# A nanobody on the helical face of a CARD domain

The starting design was a 118-residue nanobody that laid all three CDR loops against the helices of a CARD domain-containing protein from Euteleosteomorpha.

Target: VAERRLFSVRKEFIERVSNSVLKDLLDVLLENRVINSGEMESIQALPRADKARELIDSVRRKGNRACRILIHSFSKVDPFLCSSLLK

Starting nanobody: QVQLVESGGGLVRPGGSLRLSCAASGSLSNTIAMGWYRQAPGKQRELVARIFGSSSRRYADSVKGRFTISRDNAKNAVYLQMNSLKPEDTAVYYCNADLYQGEIVEYWGQGTQVTVSS

In silico complex, binder last:
Amino acid sequence: VAERRLFSVRKEFIERVSNSVLKDLLDVLLENRVINSGEMESIQALPRADKARELIDSVRRKGNRACRILIHSFSKVDPFLCSSLLK
Amino acid sequence: QVQLVESGGGLVRPGGSLRLSCAASGSLSNTIAMGWYRQAPGKQRELVARIFGSSSRRYADSVKGRFTISRDNAKNAVYLQMNSLKPEDTAVYYCNADLYQGEIVEYWGQGTQVTVSS
Repeated sequence: VAERRLFSVRKEFIERVSNSVLKDLLDVLLENRVINSGEMESIQALPRADKARELIDSVRRKGNRACRILIHSFSKVDPFLCSSLLK
Repeated sequence: QVQLVESGGGLVRPGGSLRLSCAASGSLSNTIAMGWYRQAPGKQRELVARIFGSSSRRYADSVKGRFTISRDNAKNAVYLQMNSLKPEDTAVYYCNADLYQGEIVEYWGQGTQVTVSS
């Protein structure tokens, strides 16, 4: 269920999420061991759109826990965009 | 279960400083966000400062440059250093933490009163 919610908003997430939001989300994902240090470094090196794409696709591949953490942290980091996308 | 307990509130004159502490009774591993909110009488609760994960910090515009949030993982604690306090900062300050514990769980402290008055 959480993975399907993320997939449905994938395009708009990639297009609209800011670098500052992505940085905050990556810090949450690292703290919760959704991603490791190597993945963090790899994603941070990408331009904004590619960073957003790899972040959401990596989370979607890692299961329900990962997806639920991303959705919740997104709702806290950028509540306006999150509520706009994840109605 | 986690309990959050705030301390360090009190009465202070304008221009003064206070340091709020939030001690957690329980594991804060796998934290999504930790932070401070405040609520003045007759107003809605507002975010003051938040840490996402281990290092990303965000502040309300009204407190930028005056307040600093920090986290001490060894002590299971979060702090809010409040400098250059103004009467507008008068409120009850609440500690908050969001954790993943099989589900997303949001914890709140009971609050500590901060009063800035001559």

CDR2 faced the target's acidic D24 and D27, CDR1 sat over target V28 and I69, and CDR3 ran from target R65 to H72 and K76. Numbering is sequential along each chain rather than by an antibody scheme, and residues belong to the nanobody unless marked as the target's.

Every structure and outcome here came from computing and comparing predicted complexes, and nothing was measured. Each mutant was built on the running best, which at first was the starting design.

## The loops around target V28 and H72

F52Y added a hydroxyl to a CDR2 ring that rested on target V28, K76 and V77. With it, the nanobody was predicted to bind about as tightly, so F52 stayed. The tyrosine hydrogen-bonded to the backbone of target K76 but left V28, perhaps an even trade.

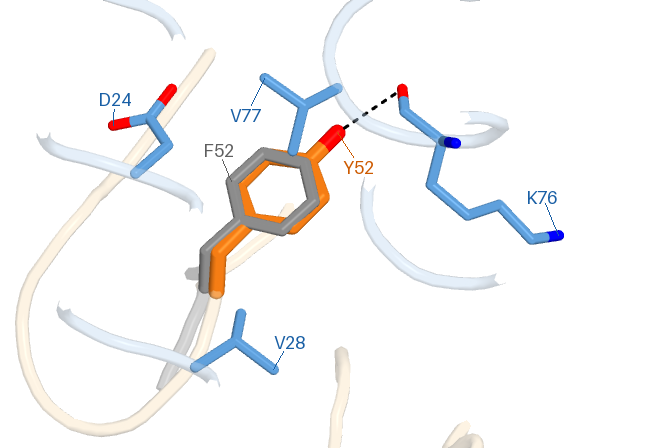
F52Y beside target V28, K76 and V77, with the old side chain gray, the new one orange and target residues blue. These views use one predicted model apiece and draw its polar contacts as dashes; only those that persist from model to model count as bonds in the text.

I104R put a long cation where a CDR3 isoleucine had leaned on target H72. This mutant ended up binding far worse in the prediction. It could not be placed reliably, so repulsion from nearby target R68 and K76 is only a guess at the cause.

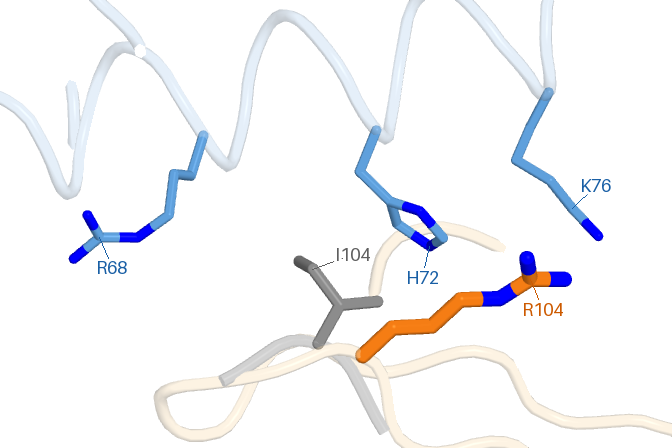
I104R near target R68, H72 and K76.

I32W, S56Y and I104S came together. I32 had nestled among target V28, I69, H72 and S73, S56 had hydrogen-bonded to target D24 and D27, and I104 had touched target H72. Once they were introduced, the computed verdict was severe impairment, with no dependable binding orientation. Tryptophan may have been too bulky, but its effect was not isolated.

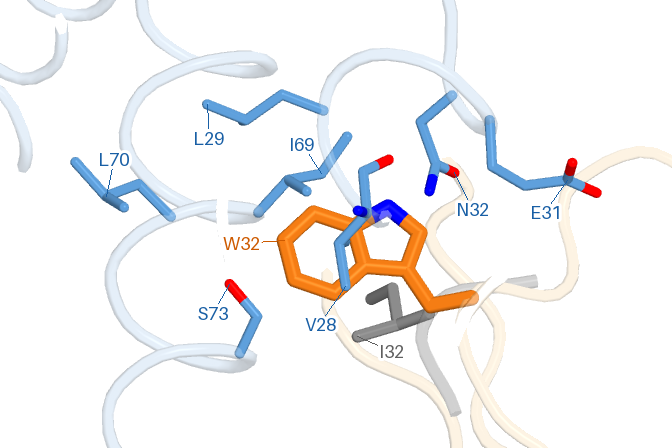
I32W laid onto the earlier design's pose, near target V28, N32, I69 and S73.

N30H, T31I and G53E altered CDR1 and CDR2. N30 had grazed target E31, N32, R33 and R65, the T31 backbone had hydrogen-bonded to target N32, and G53 had brushed target D27, V28 and E31. With all three, the nanobody was predicted to bind much less tightly. Its placement became uncertain, and a glutamate beside two target acids is one plausible culprit.

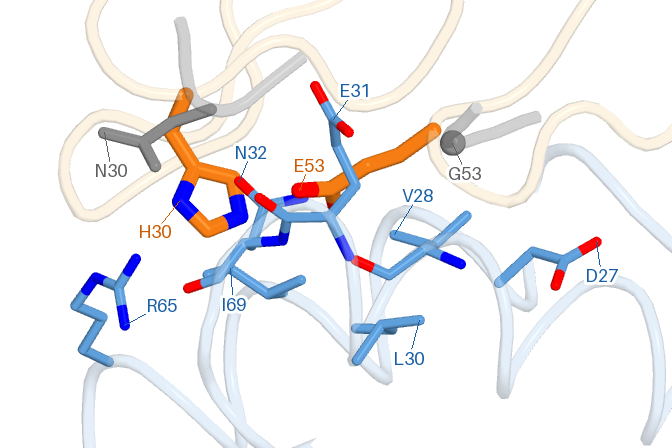
G53E and N30H laid onto the earlier design's pose, near target D27, E31, N32 and R65.

A33F, F52I and S55R were combined next. A33 had made no lasting contact, F52 had lain on target V28, K76 and V77, and S55 had hydrogen-bonded to target D27. The nanobody ended up with better predicted binding, and this mutant became the running best. F33 spanned target V28, H72, S73, K76 and V77, I52 sat against target D24, D27 and V28, and R55 formed a salt bridge with target D27. Meanwhile I32 gave up target I69 and S73. The new ring plausibly filled unused space, although the gain belongs to the three mutations jointly.

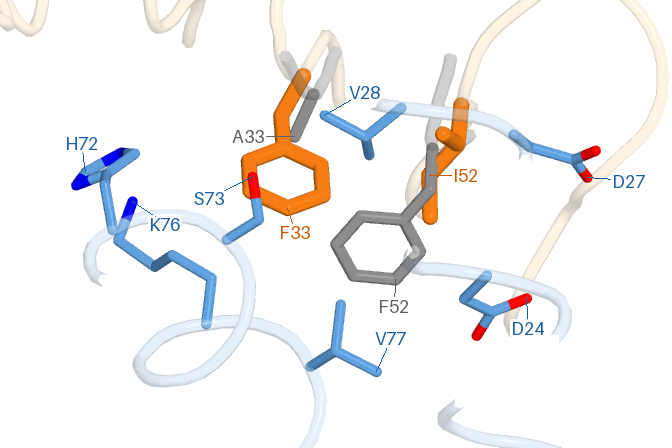
F52I and A33F with target D24, D27, V28, H72, S73 and K76.

D98P removed a CDR3 carboxylate that hydrogen-bonded to target H72 and paired with target K76. When proline went in, the predicted verdict was impairment. It still touched target H72 but could make neither polar bond, which probably explains the loss. The contacts of CDR1 also shifted.

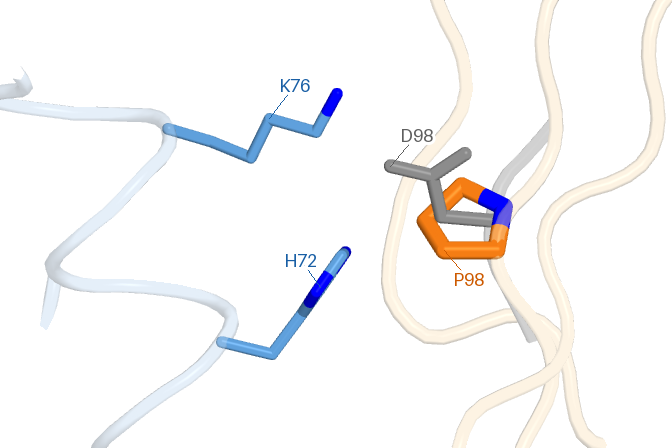
D98P beside target H72 and K76.

T31V swapped a hydroxyl for a methyl on a residue whose backbone hydrogen-bonded to target N32. With valine, the nanobody was predicted to bind more tightly, and the mutation was carried forward. V31 lost that bond and only skimmed target N32, so the contacts do not explain the gain.

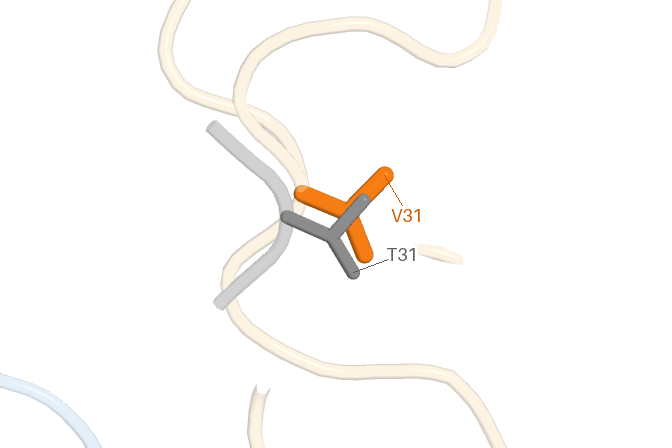
T31V, with no target residue close enough to be drawn.

## CDR2, from target K76 to the acidic patch

R50Q shortened and neutralized a side chain that hydrogen-bonded to the backbone of target K76. Modelled binding ended up far worse. Glutamine hardly reached that lysine, and E106 lost its salt bridge to it, although Y37 picked up a hydrogen bond there. Arginine's reach may have helped organize this corner.

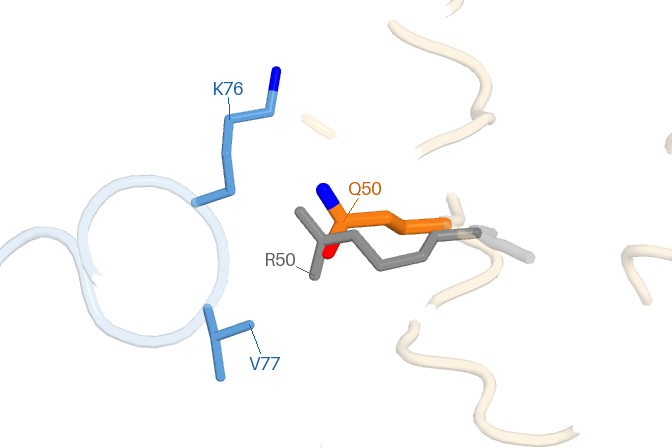
R50Q near target K76 and V77.

G53F placed a ring where glycine had only just met target E31. Once it was in, the computed verdict was weaker binding. F53 did lie against target E31, but S56 lost its hydrogen bond to target D27. The loop may have needed glycine's small size or flexibility.

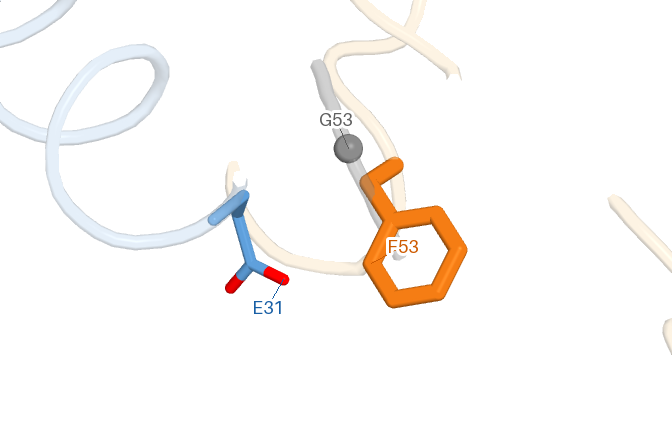
G53F beside target E31.

I52Y, Y100F and E106D changed two loops at once. I52 had contacted target D24, D27 and V28, Y100 had covered target R65, R68 and I69, and E106 had touched target H72 while pairing with target K76. With these mutations, predicted binding was much weaker. Y52 traded target D27 and V28 for V77 and the K76 backbone, F100 kept the same partners, and D106 held no stable contact. The shorter acid may have fallen short of the lysine, but the blame cannot be divided.

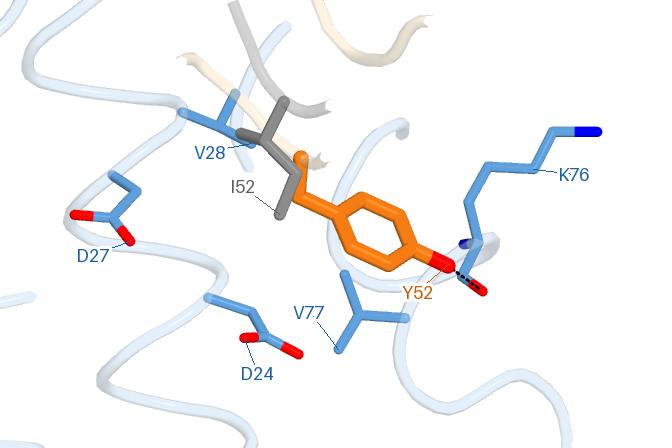
I52Y among target D24, D27, V28, K76 and V77.

I52W enlarged the same isoleucine over target D24, D27 and V28. As for this mutant, its predicted binding ended up better, making it the running best. Tryptophan kept all three partners and added a hydrogen bond to the backbone of target D24, while framework R71 gained a salt bridge with target E31. The indole probably suited the site by offering both a broad surface and an NH donor.

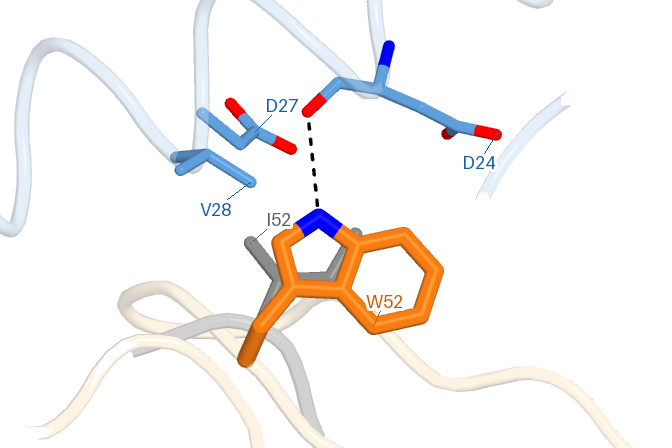
I52W against target D24, D27 and V28.

## CDR1 and CDR3 along the target's H72 helix

Y100Q removed the ring lying across target R65, R68 and I69. When glutamine was introduced, the modelled verdict was impairment. Q100 kept target R65 and I69 but lost R68, and the bridge from R71 to target E31 disappeared. A flat ring likely covered the long arginine side chains better.

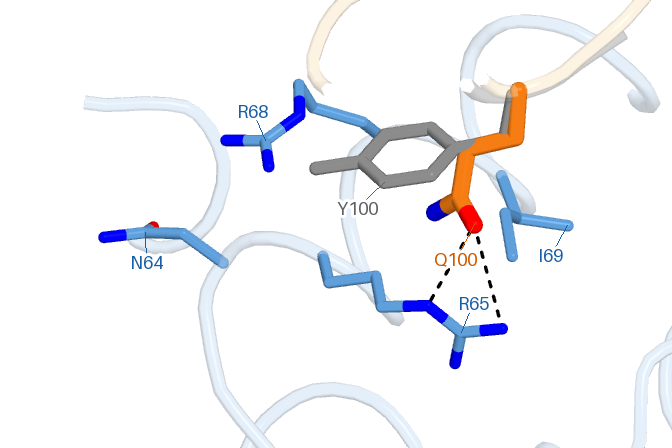
Y100Q near target R65, R68 and I69.

F33I trimmed the side chain that now touched target V28, H72, S73 and K76. With isoleucine, the nanobody was expected to bind less tightly. I33 reached only target S73 and K76, suggesting that this position needed the ring's span as well as its hydrophobicity.

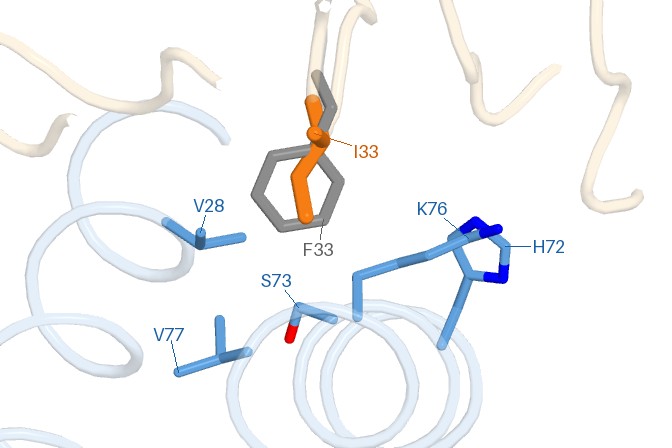
F33I among target V28, H72, S73 and K76.

I32V, I104K and E106A replaced two isoleucines resting on target H72 and the glutamate paired with target K76. The computed binding ended up far worse, and no trustworthy arrangement emerged. Adding a cation and removing an acid probably suited this basic stretch poorly, though none of the three was tested alone.

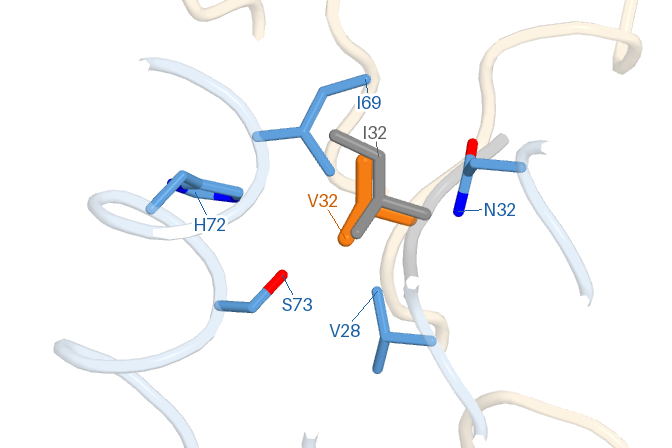
I32V near target V28, I69, H72 and S73.

## Polar contacts and their neighbours

S56H enlarged a serine that touched and hydrogen-bonded to target D27. Once histidine was introduced, the predicted verdict was weaker binding. H56 kept both interactions, so the local contacts offer no explanation. The R71 bridge to target E31 was lost, possibly through a small shift in seating.

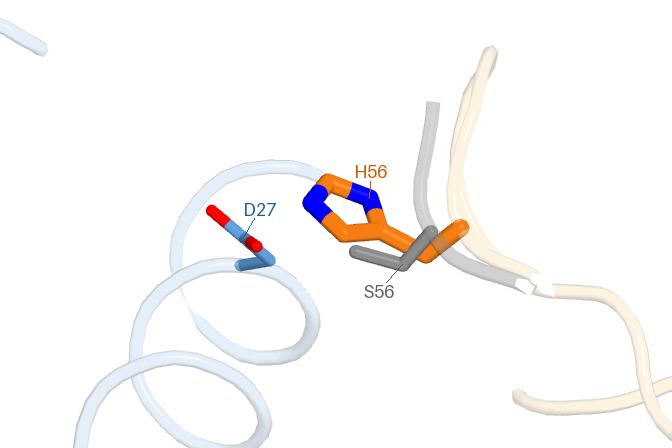
S56H beside target D27.

R50Y replaced the arginine that lay along target K76 and bonded to its backbone despite their like charges. With tyrosine, the nanobody was predicted to hold the target less tightly. Y50 still touched and hydrogen-bonded to the lysine, but E106 lost its salt bridge, just as with R50Q. Preserving that network apparently mattered more than relieving the repulsion.

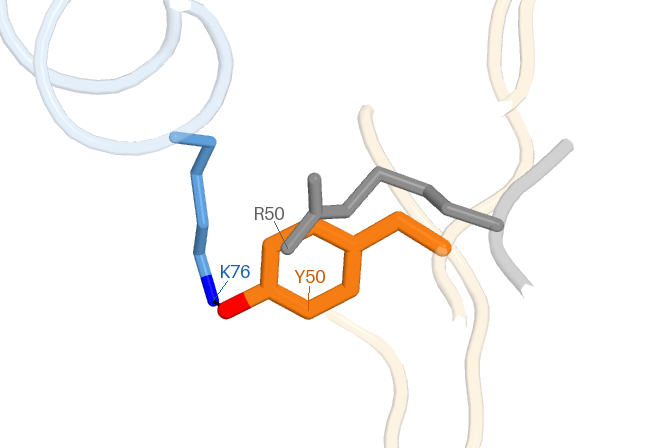
R50Y beside target K76.

F33Y, R58K and D98E were all conservative swaps. F33 had covered target V28, H72, S73 and K76, R58 had paired with target D24 and bonded to the target V77 backbone, and D98 had held target H72 and K76. This mutant ended up with far worse predicted binding. Y33 bonded to the backbone of target S73 but left V28, K58 lost both of the arginine's bonds, and E98 kept the aspartate's two polar links. R50 also lost its hydrogen bond. Losing the arginine at 58 is a reasonable but unproven explanation.

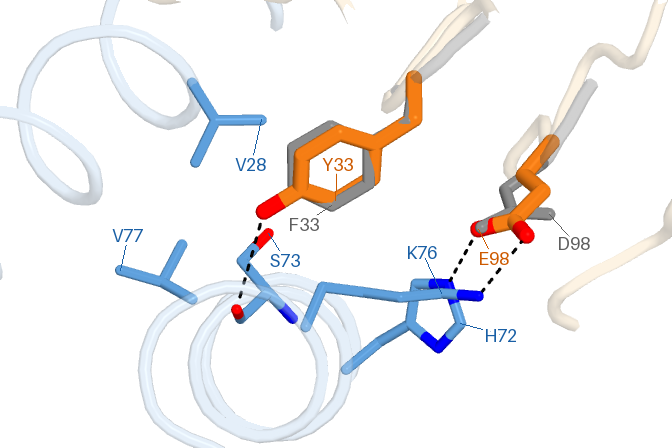
F33Y and D98E with target V28, H72, S73 and K76.

V31E put an acid where valine had lightly brushed target N32. When it went in, the computed verdict was impairment. The glutamate made equally little contact, and R71 lost its bridge to target E31. Repulsion from that target acid is possible, but no direct contact showed it.

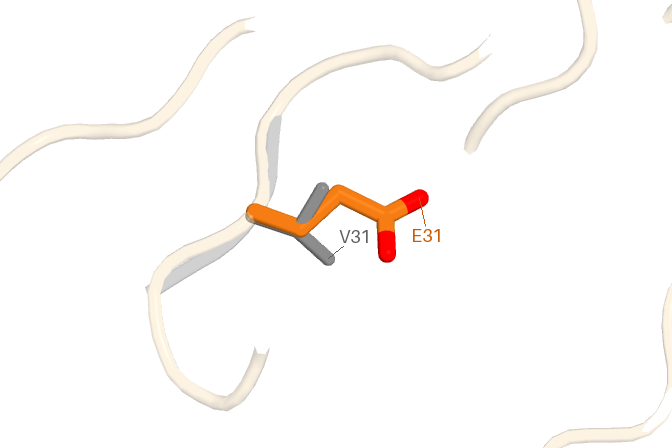
V31E, with no target residue near enough to be drawn.

I32F, S56Y and I104F put rings in place of the two isoleucines on target H72 and the serine bonded to target D27. With them, the nanobody was predicted to bind far less tightly. F32 met target V28, N32 and I69, F104 met target R68, I69 and H72, and Y56 exchanged the bond for contact with target D24. F33 lost target H72 and S73, so the combined bulk may have unseated the central ring.

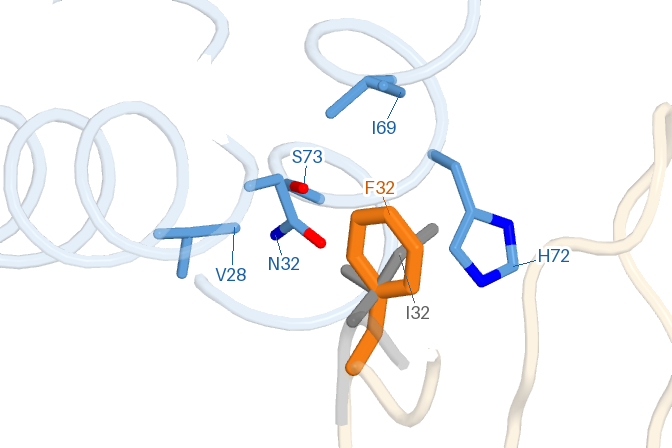
I32F among target V28, N32, I69 and H72.

## The interface as a whole

The overall best design carried T31V, A33F, F52W (by way of isoleucine) and S55R. It was predicted to bind far better than the start, and its interface was modelled with confidence.

Final nanobody: QVQLVESGGGLVRPGGSLRLSCAASGSLSNVIFMGWYRQAPGKQRELVARIWGSRSRRYADSVKGRFTISRDNAKNAVYLQMNSLKPEDTAVYYCNADLYQGEIVEYWGQGTQVTVSS

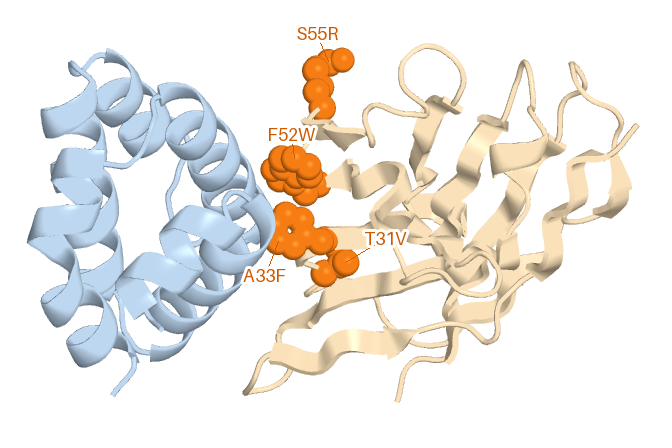
The whole final complex, with the target pale blue, the nanobody pale orange and side chains that differ from the start as orange spheres.

The predictions favored aromatics at particular sites: phenylalanine at 33 reaching from target V28 to H72 and K76, tryptophan at 52 over target D24, D27 and V28, and tyrosine at 100 across target R65, R68 and I69. Isoleucines at 32 and 104 flanked target H72, although position 32 was never varied alone.

Around that core they favored complementary charge, with D98 and E106 meeting target K76, and R58 and R71 meeting target D24 and E31. R50 was the exception, preferred to both replacements despite lying beside a lysine. Valine helped at 31 for unclear reasons, while R55 was never isolated and was not among the final design's main contacts.

The predictions argued against bulk at G53 or S56, positive charge at 104, an acid at 31, proline at 98, and removing the rings at 33 or 100. A new contact was no guarantee of a gain, especially when an existing hydrogen bond or salt bridge was lost along with it.